# Fitting a helical minibinder to ThiS

A binder for the thiamine biosynthesis protein ThiS faces a mixed surface. Small nonpolar side chains on β-strands lie among loops, exposed backbone groups and charged residues. Covering nonpolar surface releases water favorably, but burying a polar group without a partner costs energy.

Target sequence: MEVSLNGESITLSNESLREALCEIGYDPEQQGIAVAINMSVVPRSEWSETNICNGDRIDIVGGKQGG

Starting 94-residue minibinder: NKLKKSQKHKIIKQAKKIFESFLGADGKVIDEIINAVDIDKLDDEELVEFVQEIAKSIAKIFAKNNDEDDDDADELFTEIAKFLLKKLEELKKQ

The predicted pose of the binder on its target:
């Protein structure tokens, strides 16, 4: 599926937000990042149960590995 | 040009979600900061200032917990504040 990550188009294989973060190169256990889907922050406790859809906008705030 | 009550609470809820995501803890600490102020009585400029203060508090707590210096905390504050203020501007257009 194709999504926007911080304004850049990328292709992801995983629908789970948590697994998609791993695919992008983030450690979901790392502190100091926040993730938003379509300008709405998804709390860390919800990442594993949150699915991303084709065409979603994902913003990552903080983090050092991909962002 | 005036923010509605629901919009004020929505932006504050986003700030709490950022805190939870950053630290892996519930937003109890940030609730104490938020509950010290009557959000419904803030005008737009006061709300902007309050949002920035929340962003600074999140960044400062994270930097302290991770032994980061003031320059790293300032960068994080800027990122958090930028996201929250952008969300606020989008809400005002609705």
């Amino acid at each position: 599926m194709e999504v926007s990550l911080n304004g850049e188009s990328i292709t992801l294989s995983n629908e789970s937000l948590r697994e998609a973060l791993c695919e992008i190169g983030y450690d979901p256990e790392q502190q100091g990042i926040a993730v938003a889907i379509n300008m709405s922050v998804v709390p860390r406790s919800e990442w594993s149960e949150t699915n991303i859809c084709n065409g979603d906008r994902i913003d990552i705030v903080g983090g050092k590995q991909g962002g | 040009n005036k923010l509605k009550k629901s919009q004020k609470h929505k932006i504050i809820k986003q700030a709490k979600k950022i805190f939870e995501s950053f630290l892996g803890a519930d937003g109890k600490v940030i609730d104490e900061i938020i509950n010290a102020v009557d959000i419904d009585k803030l005008d737009d400029e006061e709300l902007v200032e309050f949002v920035q203060e929340i962003a600074k508090s999140i960044a400062k707590i994270f930097a302290k917990n991770n032994d980061e210096d003031d320059d790293d905390a300032d960068e994080l504050f800027t990122e958090i504040a930028k996201f929250l203020l952008k969300k606020l501007e989008e809400l005002k257009k609705q």

All structures and binding effects here were computed, and none has been tested by experiment. Each mutant was compared with the parent, the best design at that point.

## 1. E79D and K87L

In binder helix 4, Glu79 hydrogen-bonded to the backbone of target Gly62, and Lys87 to that of Met39, against which it also packed. The pair was predicted to stabilize binding and was carried forward.

Asp79 kept its bond, while Leu87 retained only the packing. Binder Ile80 now met target Val61, and binder Lys86 formed a salt bridge with Asp59. Leucine plausibly suited the nonpolar methionine, although neither replacement was tested alone.

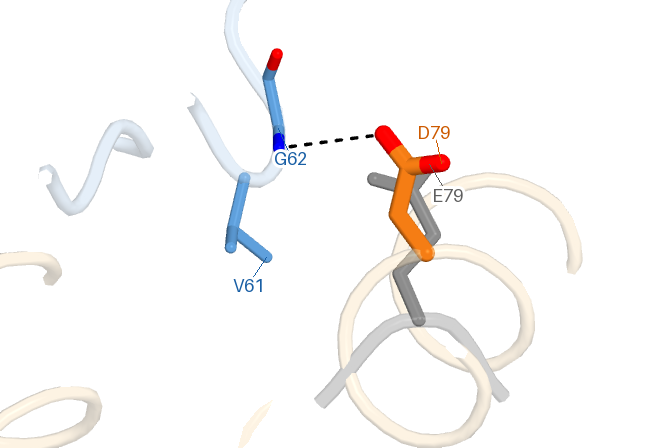
E79D near target Val61 and Gly62, with the old side chain gray, the new one orange and target residues blue. These views use one predicted model apiece and draw its polar contacts as dashes; a bond that most other predictions lack is treated as absent in the text.

## 2. F62A and E75Y

Binder Phe62, in helix 3, rested on target Gln31 and Gly32, while Glu75, in helix 4, formed a salt bridge with target Lys64. Predicted affinity stayed about level, and the parent was retained.

Ala62 had no steady contact, and Tyr75 traded the salt bridge for packing on target Gly62. Either the lost contacts mattered little or the new one offset them.

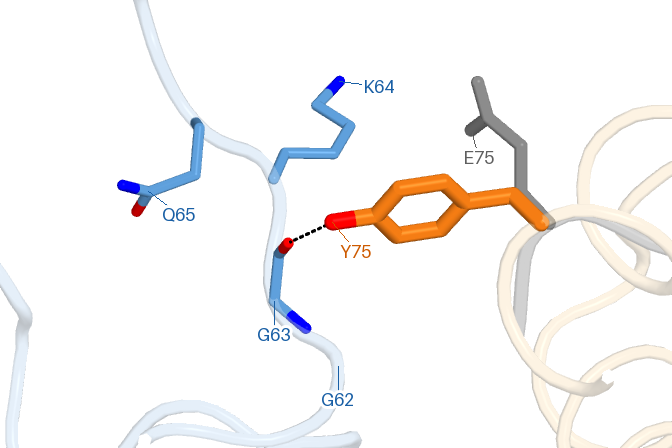
E75Y beside target Gly62, Gly63, Lys64 and Gln65.

## 3. Q14N and I18T

In binder helix 1, Gln14 packed on target Val41 and hydrogen-bonded to its backbone, while Ile18 touched Ala34 and Val41. Predicted binding went up, and this mutant became the parent.

Asn14 bonded to the backbones of both Met39 and Val41, and Thr18 kept the Ala34 contact. Binder Lys10 gained a hydrogen bond to target Ser40, although Asp79 lost its bond to Gly62. The shorter side chains may together have fitted this loop better.

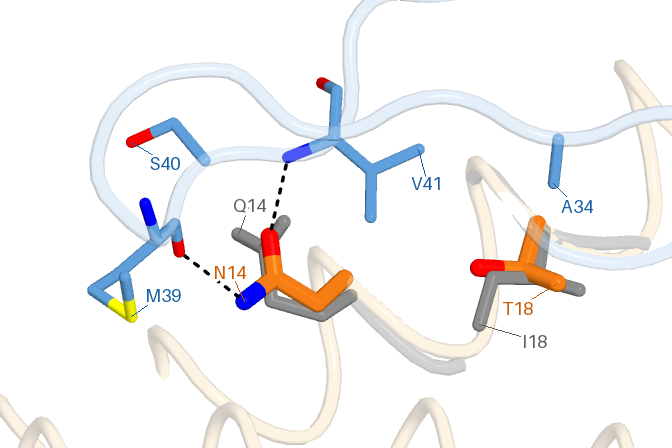
Q14N and I18T with target Ala34, Met39, Ser40 and Val41.

## 4. N14Y and F62N

Binder Asn14 bridged the backbones of target Met39 and Val41, and Phe62 lay against Gln31 and Gly32. The replacements compromised predicted affinity and were dropped.

Tyr14 packed on Ser40 and Val41 without either hydrogen bond, Asn62 only grazed Gly32, and binder Lys10 left Ser40. Since a mutant carrying Ala62 had been tolerated, position 14 was the likelier cause.

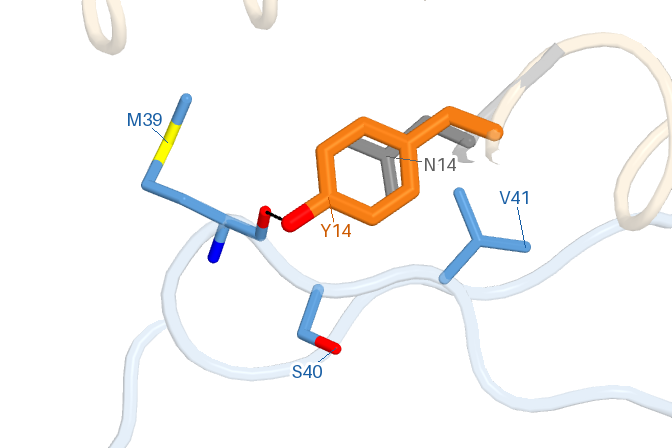
N14Y beside target Met39, Ser40 and Val41.

## 5. S21L

Ser21, in binder helix 1, touched target Ala34 and hydrogen-bonded through its own backbone to Arg44. The models indicated a gain in affinity, and leucine was kept.

Leu21 packed on Ala34, Arg44 and Trp47 and took over the backbone bond to Gly32 from binder Phe22. Binder Lys17 also bonded to the Val41 backbone. The benefit could have come from the added nonpolar contact, the rearranged hydrogen bonds, or both.

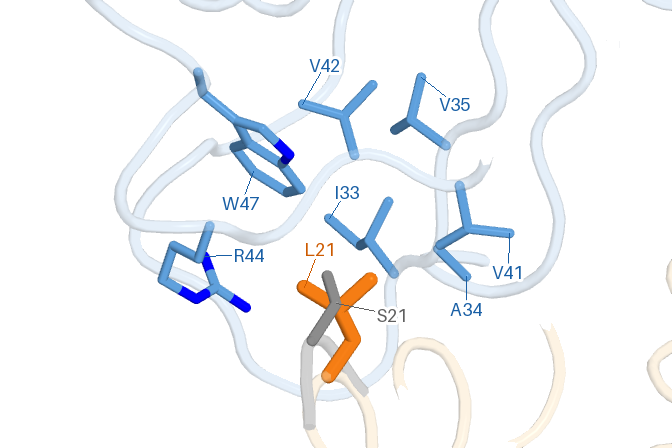
S21L among target Ala34, Val41, Arg44 and Trp47.

## 6. F83Y

Phe83, in binder helix 4, covered target Ala34, Ala36, Val41, Asp59, Ile60 and Val61. The replacement was predicted to be strongly destabilizing for binding and was rejected.

The mutant could not be placed reliably on the target. Tyrosine adds only a hydroxyl, which probably found neither room nor a partner on this largely nonpolar patch.

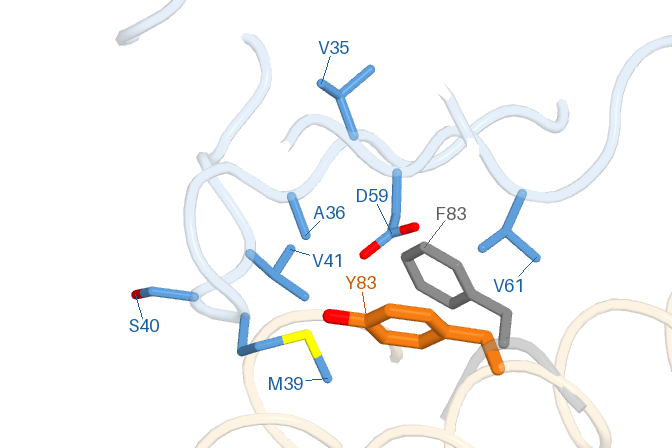
F83Y with target Ala36, Val41, Asp59 and Val61.

## 7. G24A and F83W

Binder Gly24, in a loop, grazed target Gln31, while Phe83 occupied the patch around Ala36 and Val61. Predicted affinity fell sharply, so the parent stood.

Ala24 remained peripheral and Trp83 touched the same residues as phenylalanine, but binder Leu21 lost its backbone bond to Gly32. The larger ring may have shifted the fit, or alanine may have strained a loop that needed glycine.

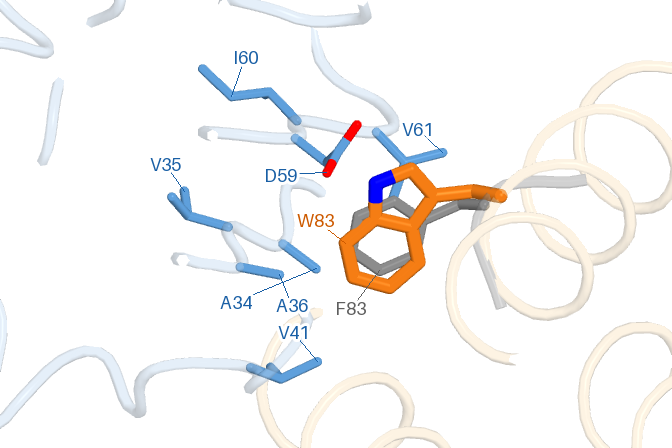
F83W against target Ala34, Ala36, Val41 and Val61.

## 8. K10Q and E90G

Lys10, in binder helix 1, hydrogen-bonded to target Ser40. Glu90, in helix 4, packed on Met39 and formed a salt bridge with Arg57. Binding rose in the models, and both replacements were carried forward.

Gln10 and Gly90 hardly reached the target. Binder Lys86 gave up its salt bridge with Asp59, but its charge no longer lay close to that of Arg57, to which its backbone now hydrogen-bonded. That rearrangement may have outweighed the lost contacts.

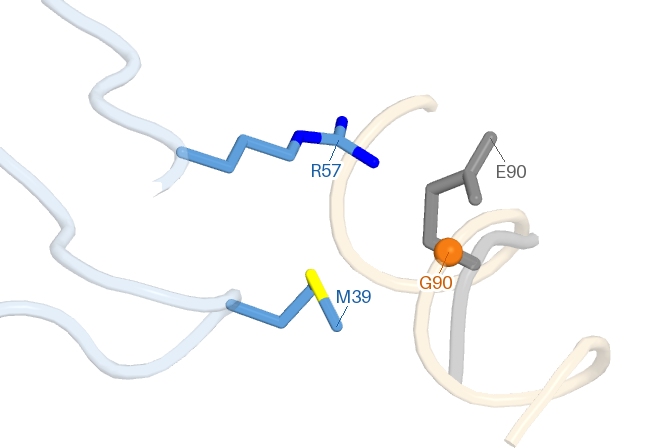
E90G near target Met39 and Arg57.

## 9. F19Y and L23T

In binder helix 1, Phe19 had no steady target contact and Leu23 only brushed target Gln31. The replacements largely spared predicted affinity but were not adopted.

Tyr19 and Thr23 were similarly uninvolved, probably explaining the tolerance, although binder Phe22 regained contact with Ile33.

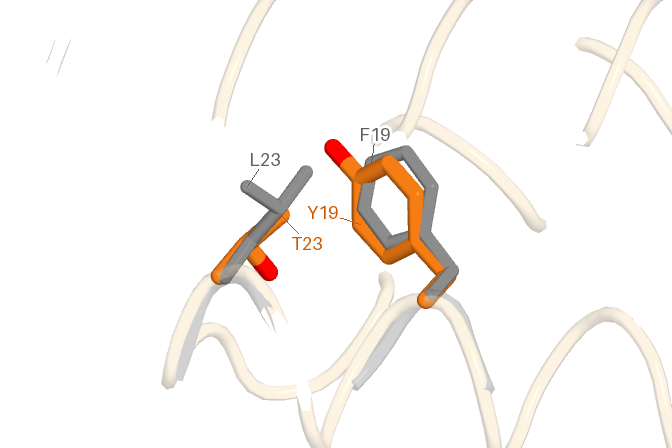
L23T and F19Y, with no target residue close enough to be drawn.

## 10. L91A

Leu91, near the end of binder helix 4, packed on target Met39. The computed outcome was a large loss of affinity, and leucine stayed.

Ala91 no longer held that contact. Binder Leu87 also left Asp59, and Lys86 exchanged its backbone bond to Arg57 for its earlier charge contacts. A bulky side chain at 91 apparently helped seat this end of the helix.

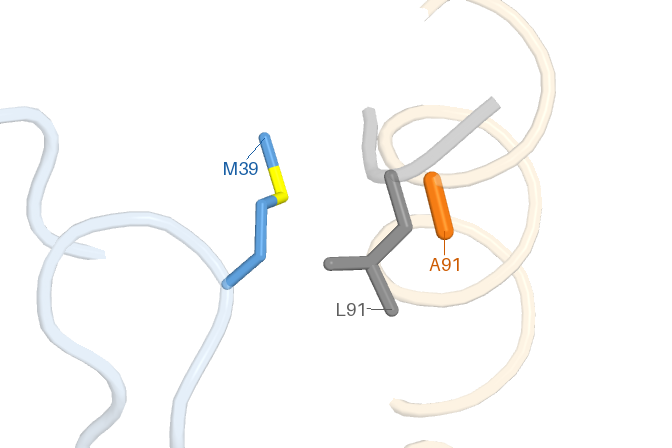
L91A beside target Met39.

## 11. D79F and L87F

Binder Asp79 by now only grazed target Val61, whereas Leu87 packed on Ala36, Met39 and Asp59. The pair was predicted to destabilize binding severely and was discarded.

Both phenylalanines kept their predecessors' contacts, but binder Lys86 again lost its bond to Arg57 and paired with Asp59. Crowding at 87 was possible, though the contacts did not explain so large a loss.

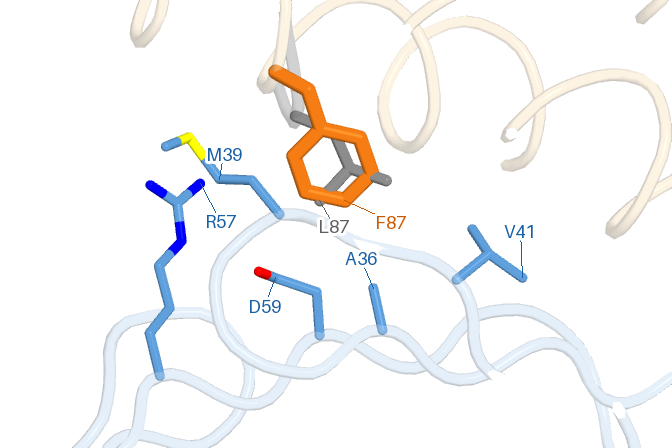
L87F among target Ala36, Met39, Arg57 and Asp59.

## 12. F22L and D79N

Phe22, in binder helix 1, covered target Gly32, Ala34 and Val61, with Asp79 at the fringe of Val61. Predicted affinity declined, and the parent was kept.

Leu22 retained those contacts and added Ile33, while Asn79 stayed marginal. However, binder Leu21 left Trp47 and Phe62 left Gly32. The ring at 22 may have supported its neighbors, though the lost charge at 79 could also have mattered.

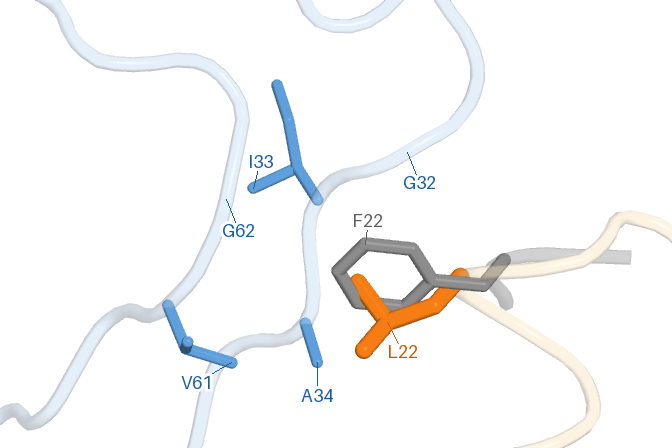
F22L against target Gly32, Ile33, Ala34 and Val61.

## 13. F83Q and K86M

Binder Phe83 lay across the target's strands, and the Lys86 backbone bonded to target Arg57. Modeled binding dropped steeply, and the mutant was set aside.

No dependable binding arrangement emerged. A polar amide probably suited the nonpolar patch poorly, consistent with the tyrosine result, but Met86 may have contributed.

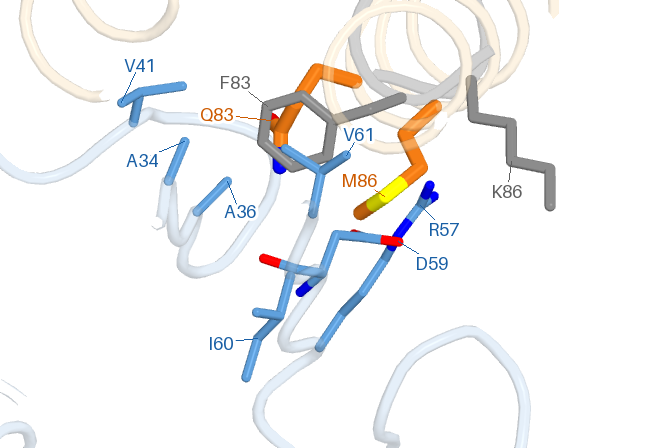
F83Q and K86M laid onto the parent's pose, with target Ala36, Val41, Arg57, Asp59 and Val61.

## 14. Q10F and L91I

Binder Gln10 skimmed target Met39 and Ser40, and Leu91 packed on Met39. The replacements left predicted affinity essentially intact, and the parent remained.

Phe10 packed on both residues without evident benefit. Ile91 preserved the Met39 contact that alanine had lost, suggesting that nonpolar bulk mattered more than exact shape.

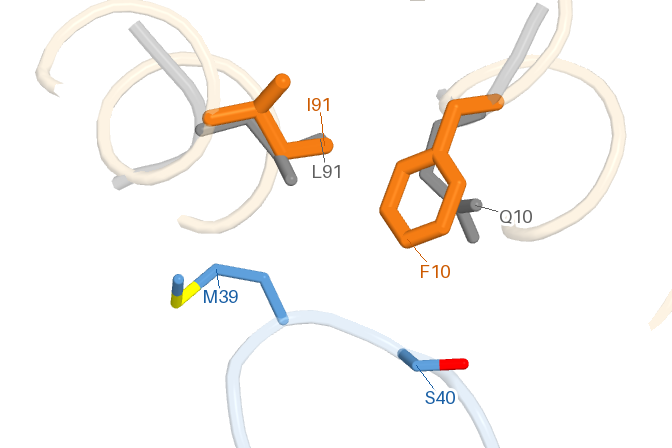
Q10F and L91I beside target Met39 and Ser40.

## 15. L21A and F62Y

Binder Leu21 touched target Ala34, Arg44 and Trp47, and Phe62 rested on Gly32. The models suggested no real difference in affinity, so neither replacement was kept.

Ala21 lost Arg44 and Trp47 but retained Ala34 and the backbone bond to Gly32, on which Tyr62 also packed. Unless tyrosine compensated, leucine's earlier advantage probably owed more to that backbone arrangement than to its reach.

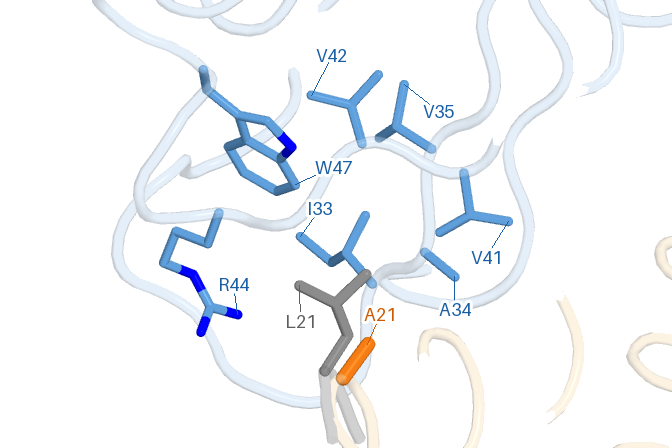
L21A among target Ala34, Val41, Arg44 and Trp47.

## 16. Q10L and D79P

Binder Gln10 lightly touched target Met39 and Ser40, as Asp79 did Val61. The pair was predicted to destabilize binding and was rejected.

Leu10 made no steady contact, Pro79 remained marginal, and binder Lys86 traded its Arg57 bond for pairing with Asp59. Proline lacks a backbone amide hydrogen and may have distorted helix 4.

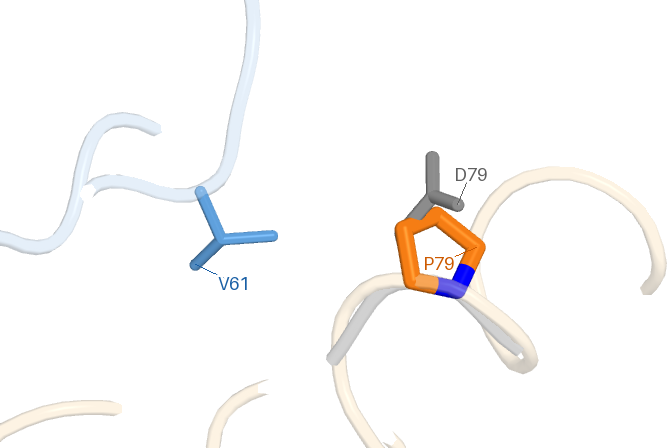
D79P near target Val61.

## What the target favored

The best design was mutant 8, carrying K10Q, Q14N, I18T, S21L, E79D, K87L and E90G. Its interface was modeled confidently, and it was predicted to bind far better than the starting design.

Final sequence: NKLKKSQKHQIIKNAKKTFELFLGADGKVIDEIINAVDIDKLDDEELVEFVQEIAKSIAKIFAKNNDEDDDDADELFTDIAKFLLKLLEGLKKQ

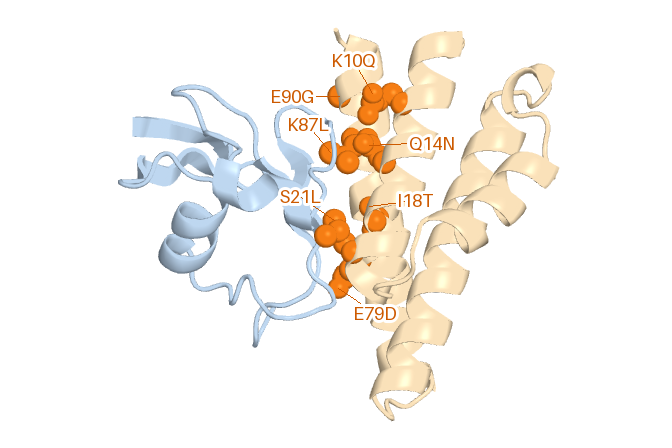
The final complex, with the target pale blue, the binder pale orange and side chains differing from the start as orange spheres.

The predictions favored phenylalanine at binder position 83, over target Ala34, Ala36, Val41 and Val61, with aliphatic side chains at 87 and 91 against Met39. In helix 1, they favored a short amide at 14 to bond with the Met39 and Val41 backbones, alongside Thr18 and Phe22 on Ala34. Position 21 suited a nonpolar residue with its backbone bonded to Gly32. The better designs also came to pair the Lys86 backbone with target Arg57, even at the expense of salt bridges.

The predictions argued against polar or larger groups at 83 and against truncating 91. With less certainty, because the replacements came in pairs, they also disfavored aromatic rings at 14 and 87 and abandoning Asp79.